Student: The target is the anti-FlhC(2)FlhD(4) factor YdiV from Enterobacterales: MKWKTDRMDSDFVSADRLMRALSNGEFKPYLQPVVSASDLTVSGAELLVRWHMPAGEIIPPAYFINRVESAGLLLSLTEKILNRAVAGLSEVKAMLPRGFRLAVNVTPALLAKREFTQMCLALAGHDSIHLVLELTEQQPFNMDRQTEEKLSRLCDAGVAFALDDFGTGCSVLSYLKHFPVSYIKMDRSFTQDILSEKISRYIVESVVGLAGKLGIDTVAEGVETQAQVNCLCSMGVDYLQGFFFWKTERNRCIYL

The starting minibinder is: SISLNPFFFPSMDREDVAEEIQAILAVIDELLESPDAKDRKKLKQFRRLLEQFLEVFDKAAKQ

In silico complex, binder last:
């Protein structure tokens, strides 16, 4: 039954409601750790957002992020969440590894905003945080001259790029001819059966080998068990991410 | 510094990468001759990904 989803879409997700949620600080930053496969220590984190409703519900972005974008609020949301995450990380700066990577999801609509580019350039000067922009297949980027110039400026400033949801839809691999990529993220569909299926292991090993020839690091997502950690490490995966390293509770993460 | 031109892999031999992809595709095609429904779906998804990847290198090399 879709009762709550339909109610969210029609009753609670108006532009006015979203603006009030933004003003009231109802959108909270979450940091999901990314772990180095070489020593199993935290090397960075992915910035996520959750909507904390006044009634106590915590809503993941799948239920609201498209509405935020349609309402023209995506830049404002991203700015608030990113600034809060950076402020929180700055307060614990001495505990961060050198070159701590903060990964931020980017859409074409967000990249089109000059203000977003300027925000990223300002963060590229941060002495404790290395910004990574994650490009997803869900909304394809048009690699026109203006977009390539923005990406070039960001790259020259030290911002890194990751291809997210590798192999799940549109070909984000075509982006490789337009700008340098530092990371390829293999989602759960690539890693979920690595312990039981020879084919799944062959696919992961092939991606890792290919990425190595390209000078690209690999990130395995959806890691849930120690056995998966051991298997992925032995195959040469560079970074790991998943519930094994981070069990999300309501407002608990490394952000705070 | 990294360039945004179509040949972002400057010293890496693009021909070497394309040969590696083609070798993997050949293995996938052999495996698809002995189908398991579960394995076939994963192999076809991976094959499609690699074909798209190879297209990037072939197009760039011919420019």
């Amino acid at each position: 039954m879709k009762w709550k989803t339909d109610r969210m879409d029609s009753d609670f997700v108006s532009a006015d409601r979203l603006m009030r949620a933004l003003s009231n600080g109802e959108f909270k930053p979450y940091l999901q750790p990314v772990v180095s496969a070489s020593d199993l220590t935290v090397s960075g984190a992915e910035l996520l957002v959750r909507w904390h409703m006044p009634a106590g519900e915590i809503i993941p972005p799948a239920y609201f992020i498209n509405r935020v974008e349609s309402a023209g609020l995506l830049l404002s949301l991203t700015e608030k969440i990113l600034n809060r995450a950076v402020a929180g990380l700055s307060e614990v700066k001495a505990m961060l590894p050198r070159g701590f990577r903060l990964a931020v999801n980017v859409t074409p609509a967000l990249l089109a905003k000059r203000e977003f580019t300027q925000m990223c350039l300002a963060l590229a000067g941060h002495d404790s945080i290395h910004l990574v922009l994650e490009l997803t297949e869900q909304q394809p980027f048009n690699m026109d001259r203006q977009t390539e110039e923005k990406l070039s400026r960001l790259c020259d400033a030290g911002v890194a790029f990751a291809l997210d949801d590798f192999g799940t839809g549109c070909s984000v691999l075509s982006y490789l001819k337009h700008f340098p990529v530092s990371y390829i993220k293999m989602d759960r569909s690539f890693t979920q059966d690595i312990l039981s299926e020879k084919i799944s292991r062959y696919i992961v090993e092939s991606v890792v080998g290919l990425a190595g020839k390209l000078g690209i690091d690999t990130v395995a997502e959806g890691v849930e068990t120690q056995a998966q950690v051991n298997c992925l490490c032995s195959m040469g995966v560079d970074y790991l991410q998943g519930f094994f390293f981070w069990k999300t509770e309501r407002n608990r993460c490394i952000y705070l | 510094s990294i360039s945004l031109n179509p040949f972002f892999f400057p010293s890496m031999d693009r021909e070497d990468v394309a040969e590696e992809i083609q070798a993997i595709l050949a293995v996938i095609d052999e495996l698809l001759e002995s189908p398991d429904a579960k394995d076939r779906k994963k192999l076809k998804q991976f094959r499609r990904l690699l074909e798209q990847f190879l297209e990037v290198f072939d197009k760039a090399a011919k420019q």

All structures and effects on binding here are computed, not measured.

What does the binder mutation p.Glu20Tyr do?

Tutor: Predicted binding is about unchanged, so it is dropped. In the binder's first helix, Glu20 rests against target Lys213. The ring also reaches target Gly209 and Leu210, but binder Val17 loses target Leu214, possibly offsetting that gain.

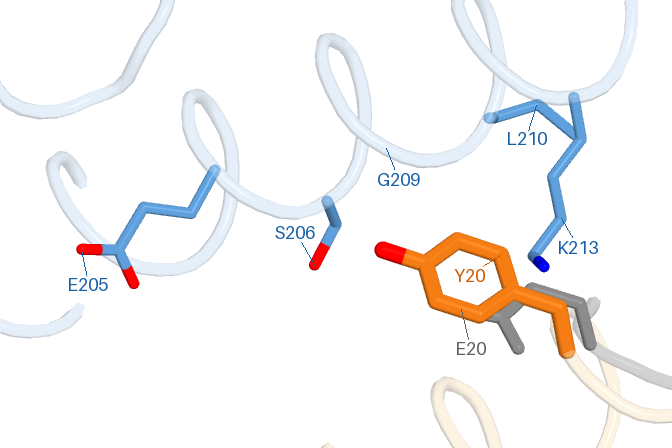
p.Glu20Tyr beside target Gly209, Leu210 and Lys213, with the old side chain gray, the new orange and target residues blue. Throughout, dashed lines are the polar contacts of just the one model drawn; a bond that most other predictions lack is treated as absent in the text.

Student: What about p.Leu49Met + p.Val56Phe?

Tutor: Predicted binding is improved, and this becomes the working design. Both sit in the binder's second helix. Met49 keeps leucine's contacts with target Phe166, Gly167 and Leu173. Position 56 trades target Ser174 for Lys177, whose long hydrocarbon stem can support a ring. Neither mutation can be credited alone.

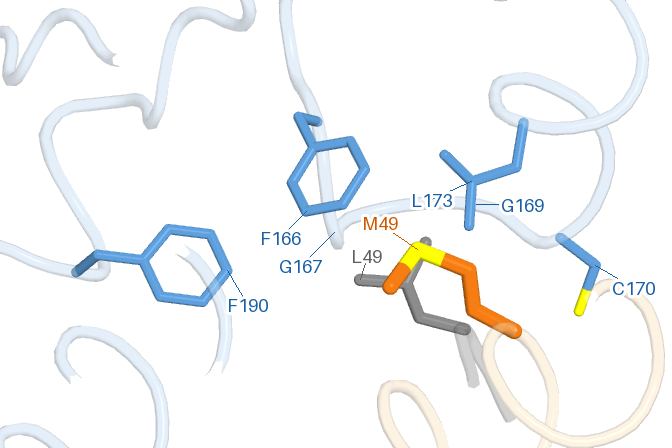
p.Leu49Met with target Phe166, Gly167 and Leu173.

Student: And p.Phe9Tyr?

Tutor: It is a better predicted binder and is kept. In the binder's opening loop, Phe9 has no stable partner in the working design. Tyrosine hydrogen-bonds to the backbone of target Val181 and lies against target Ile216, so its hydroxyl probably anchors the loop.

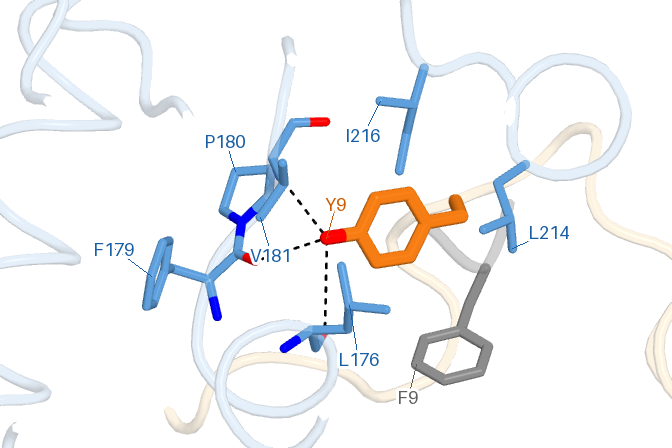
p.Phe9Tyr near target Val181 and Ile216, with the old binder overlaid on the new pose.

Student: Next is p.Met12Val + p.Glu20Tyr.

Tutor: The pair improves predicted binding and is carried forward. Binder Val12, in the loop, touches target Leu214 as methionine did. Tyr20 adds target Gly209 to glutamate's Leu210 and Lys213; glycine leaves room for a flat ring. Since tyrosine made no difference earlier, any benefit may depend on valine or the intervening mutations.

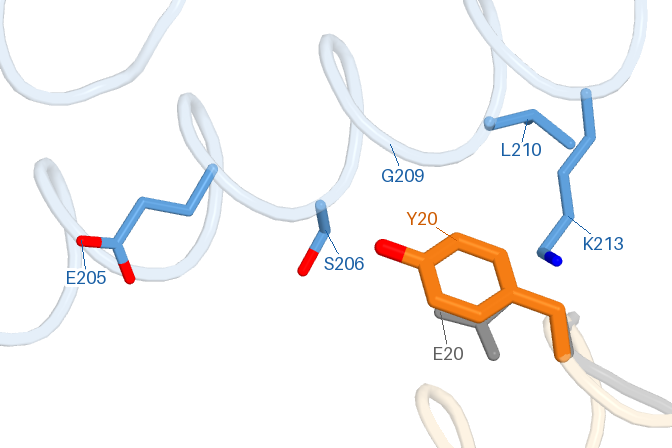
p.Glu20Tyr with target Gly209, Leu210 and Lys213.

Student: How does p.Asn5Phe + p.Ile24Val fare?

Tutor: Predicted binding is improved, and both join the working design. Binder Asn5 had no lasting contact. Phe5 settles against target Leu176, and the backbones of binder Leu4 and Phe5 hydrogen-bond with target Lys177. Val24, in the first helix, retains isoleucine's contacts with target Tyr202 and Ser206. A better-seated loop is a plausible explanation, though the mutations are not separated.

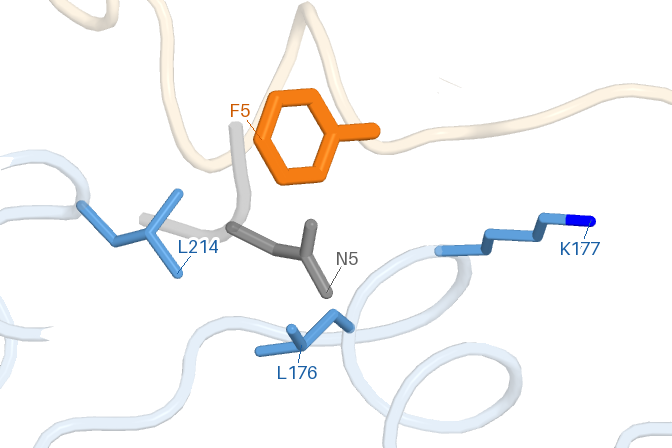
p.Asn5Phe near target Leu176 and Lys177, with the old binder overlaid on the new pose.

Student: What happens with p.Lys42Asp + p.Gln52Glu?

Tutor: Predicted binding is essentially unchanged, and neither is kept. Binder Lys42, in the second helix, hydrogen-bonds to the backbone of target Ser189 and leans on Ile203; the shorter aspartate only grazes the surface. Binder Arg40 gains a salt bridge with target Glu197, perhaps compensating. Position 52 is peripheral either way.

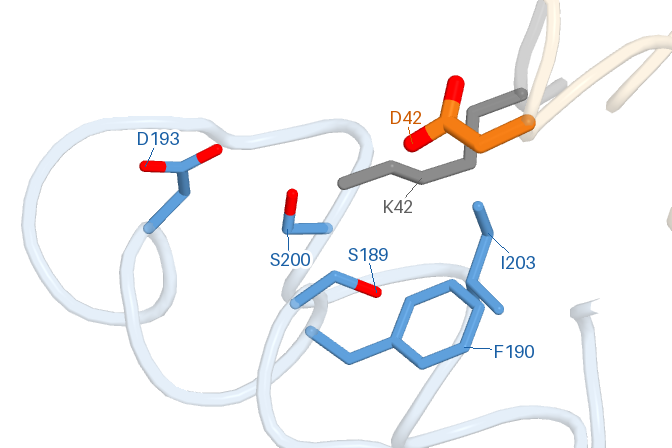
p.Lys42Asp near target Ser189, Ser200 and Ile203.

Student: And p.Ala23Met + p.Lys42Asp?

Tutor: This is neither a better nor a poorer predicted binder, so the working design stands. Binder position 23 merely brushes target Tyr202 with either side chain. Asp42 again gives up lysine's hydrogen bond while binder Arg40 engages target Glu197, suggesting that this edge can rearrange.

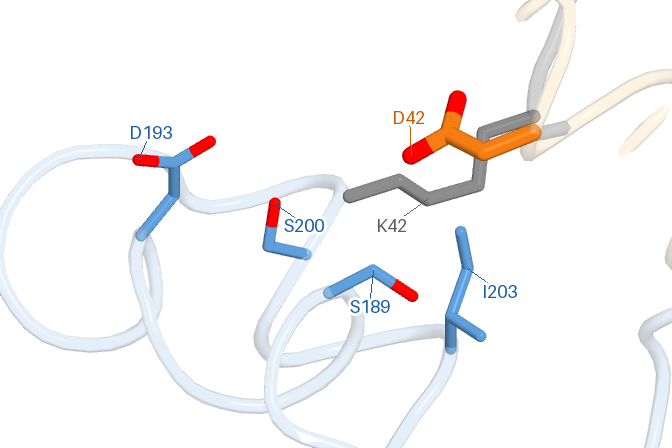
p.Lys42Asp with target Ser189, Asp193 and Ile203.

Student: What of p.Tyr20Glu + p.Val27Thr?

Tutor: Predicted binding is reduced, and the pair is discarded. Binder Glu20 keeps only target Lys213, losing the ring's packing on Gly209 and Leu210 and its hydrogen bond to the Ser206 backbone. Binder Thr27, further along the first helix, keeps valine's contact with target Tyr202 and adds a hydrogen bond. The lost ring seems the likelier cause.

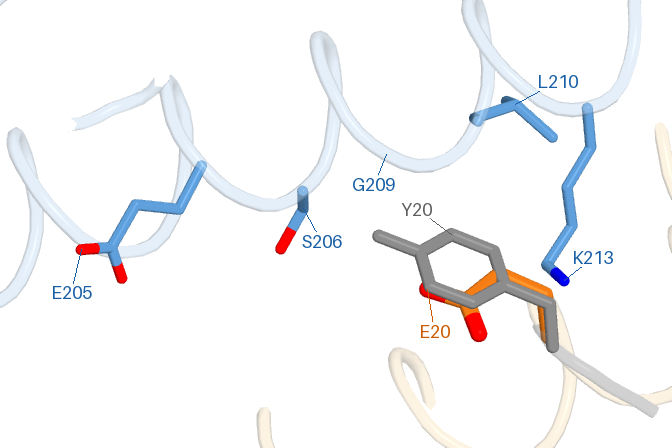
p.Tyr20Glu beside target Ser206, Gly209, Leu210 and Lys213.

Student: Then p.Phe5Trp + p.Val24Ala?

Tutor: That leaves predicted binding about level, so it is set aside. Binder Trp5 preserves phenylalanine's contacts and also reaches target Leu214. Binder Ala24 loses valine's packing on target Tyr202 and Ser206, making a backbone hydrogen bond to Tyr202 instead. Gains and losses may cancel.

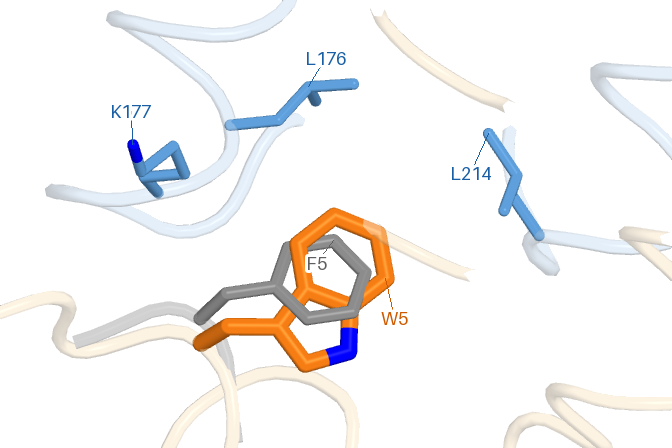
p.Phe5Trp with target Leu176, Lys177 and Leu214.

Student: What does p.Gln52Glu do alone?

Tutor: Predicted binding is practically unchanged, and glutamine stays. Binder Gln52 skims target Cys170 and Leu173, whereas glutamate rests on Cys170. The new charge finds no salt bridge, which fits a position of little influence.

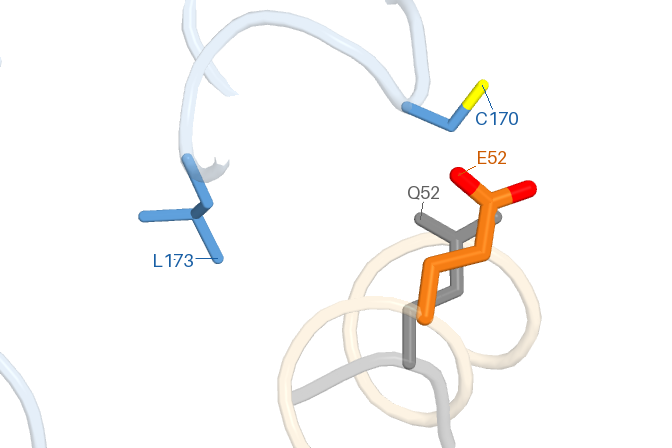
p.Gln52Glu near target Cys170 and Leu173.

Student: How about p.Asp16Trp + p.Val27Phe?

Tutor: The result is a poorer predicted binder and is not kept. Binder Asp16, in the first helix, forms a salt bridge with target Lys213; tryptophan touches that lysine but cannot pair with its charge. Binder Phe27 meets only target Tyr202, as valine did. The missing bridge may be responsible, although added bulk could also matter.

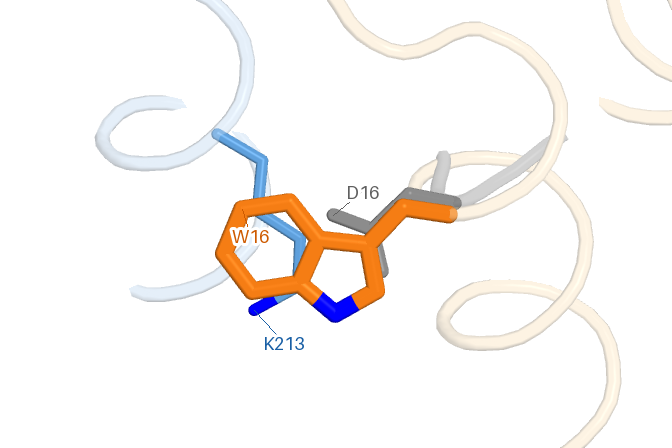
p.Asp16Trp beside target Lys213.

Student: And p.Leu4Lys + p.Phe46Met?

Tutor: Predicted binding is about unchanged, so both are dropped. Binder position 4 bonds to target Lys177 through its backbone, which lysine can do too. In the second helix, binder Phe46 covers target Ile203, Ser206 and Val207. Methionine loses Val207 but remains hydrophobic, apparently enough here.

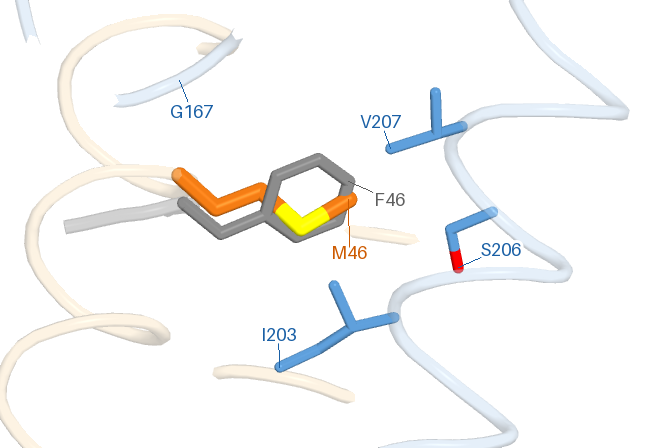
p.Phe46Met with target Ile203, Ser206 and Val207.

Student: What comes of p.Asp16Gln + p.Phe46Lys?

Tutor: Predicted binding is greatly reduced, and the working design stays. Binder Gln16 loses the salt bridge and all steady contact. Binder Lys46 hydrogen-bonds to the backbone of target Gly167 and touches Phe190 and Ile203, but abandons Ser206 and Val207. Placing a charge in this oily patch is probably costly, though the damage cannot be divided between the mutations.

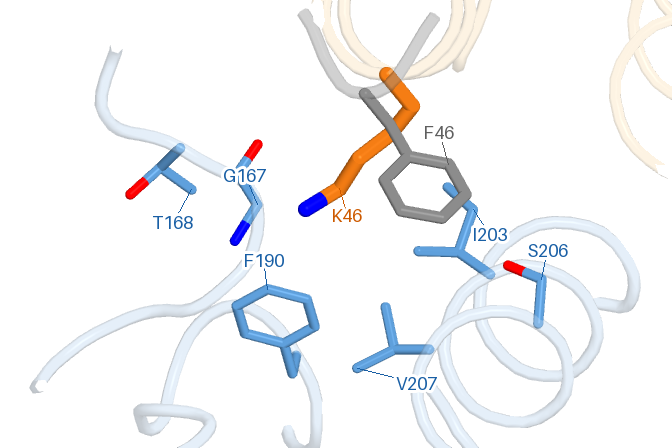
p.Phe46Lys among target Gly167, Phe190, Ile203 and Val207.

Student: What about p.Val27Thr alone?

Tutor: Predicted binding holds steady, and valine remains. Binder Thr27, similar in shape, still lies against target Tyr202, and its extra hydrogen bond brings no evident gain. This points to removing Tyr20 as the reason the earlier pair suffered.

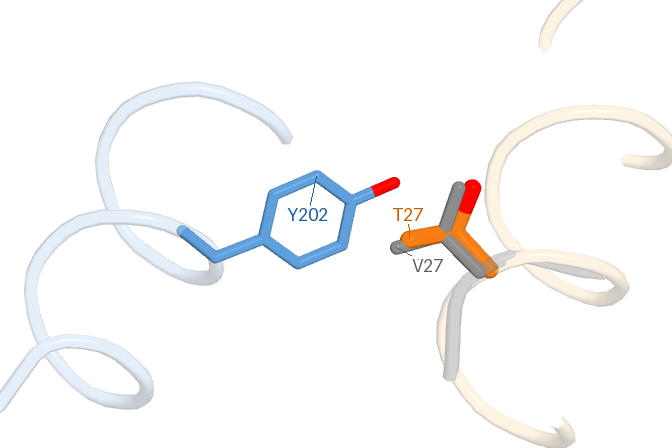
p.Val27Thr beside target Tyr202.

Student: And p.Phe5Met + p.Asp39Met?

Tutor: Predicted binding is much the same, so neither is adopted. Binder Met5 leaves target Leu176 and Lys177 for Leu151, Ser152 and His178 through Pro180. Between the binder's helices, Met39 removes aspartate's like-charge approach to target Asp193 and Glu197, and contacts Ile199 and Ser200. The contacts do not explain why this brings no gain.

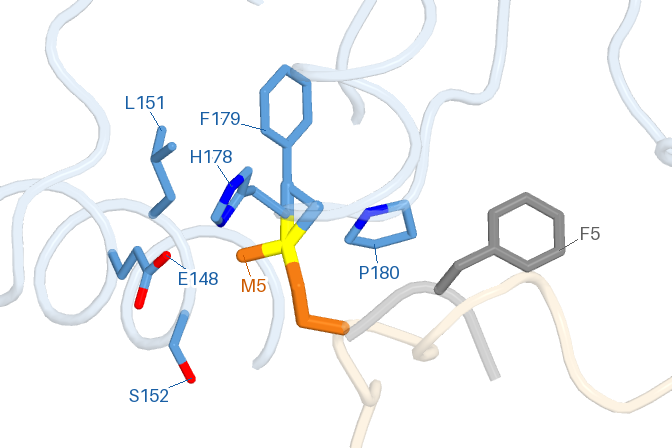
p.Phe5Met near target Leu151, Ser152, His178 and Pro180, with the old binder overlaid on the new pose.

Student: Which design is best overall?

Tutor: The working design from the fifth step, a far better predicted binder than the start, with a confidently modelled interface. It carries p.Asn5Phe + p.Phe9Tyr + p.Met12Val + p.Glu20Tyr + p.Ile24Val + p.Leu49Met + p.Val56Phe.

Its sequence is: SISLFPFFYPSVDREDVAEYIQAVLAVIDELLESPDAKDRKKLKQFRRMLEQFLEFFDKAAKQ

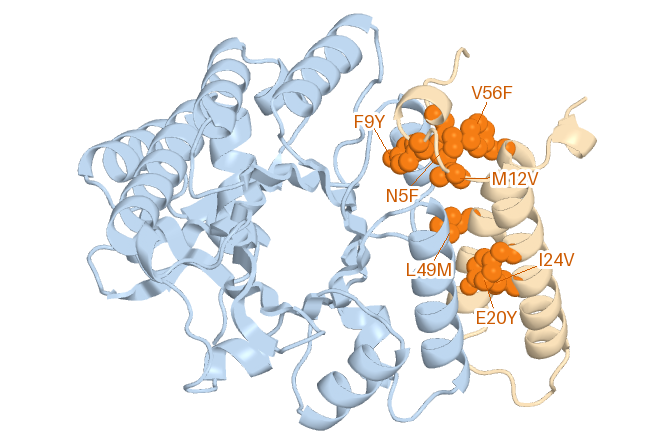
The final complex, with the target pale blue, the binder pale orange and side chains differing from the start as orange spheres.

Student: So what does this target want from a binder?

Tutor: The predictions favor an anchored opening loop, with binder Tyr9 bonding to the target backbone at Val181 and a large hydrophobic residue at position 5. In the first helix, they favor Asp16 opposite target Lys213 and Tyr20 over target Gly209 and Leu210. In the second, they favor phenylalanine or methionine at 46 against target Ile203, with Met49, Phe53 and Phe56 covering target Phe166, Leu173, Leu176 and Lys177. Binder positions 4, 23, 42 and 52 appear tolerant, and 27 accepts valine or threonine.

They argue against giving up the ring at 20 and, on evidence from paired mutations only, against removing the negative charge at 16 or placing a charge at 46.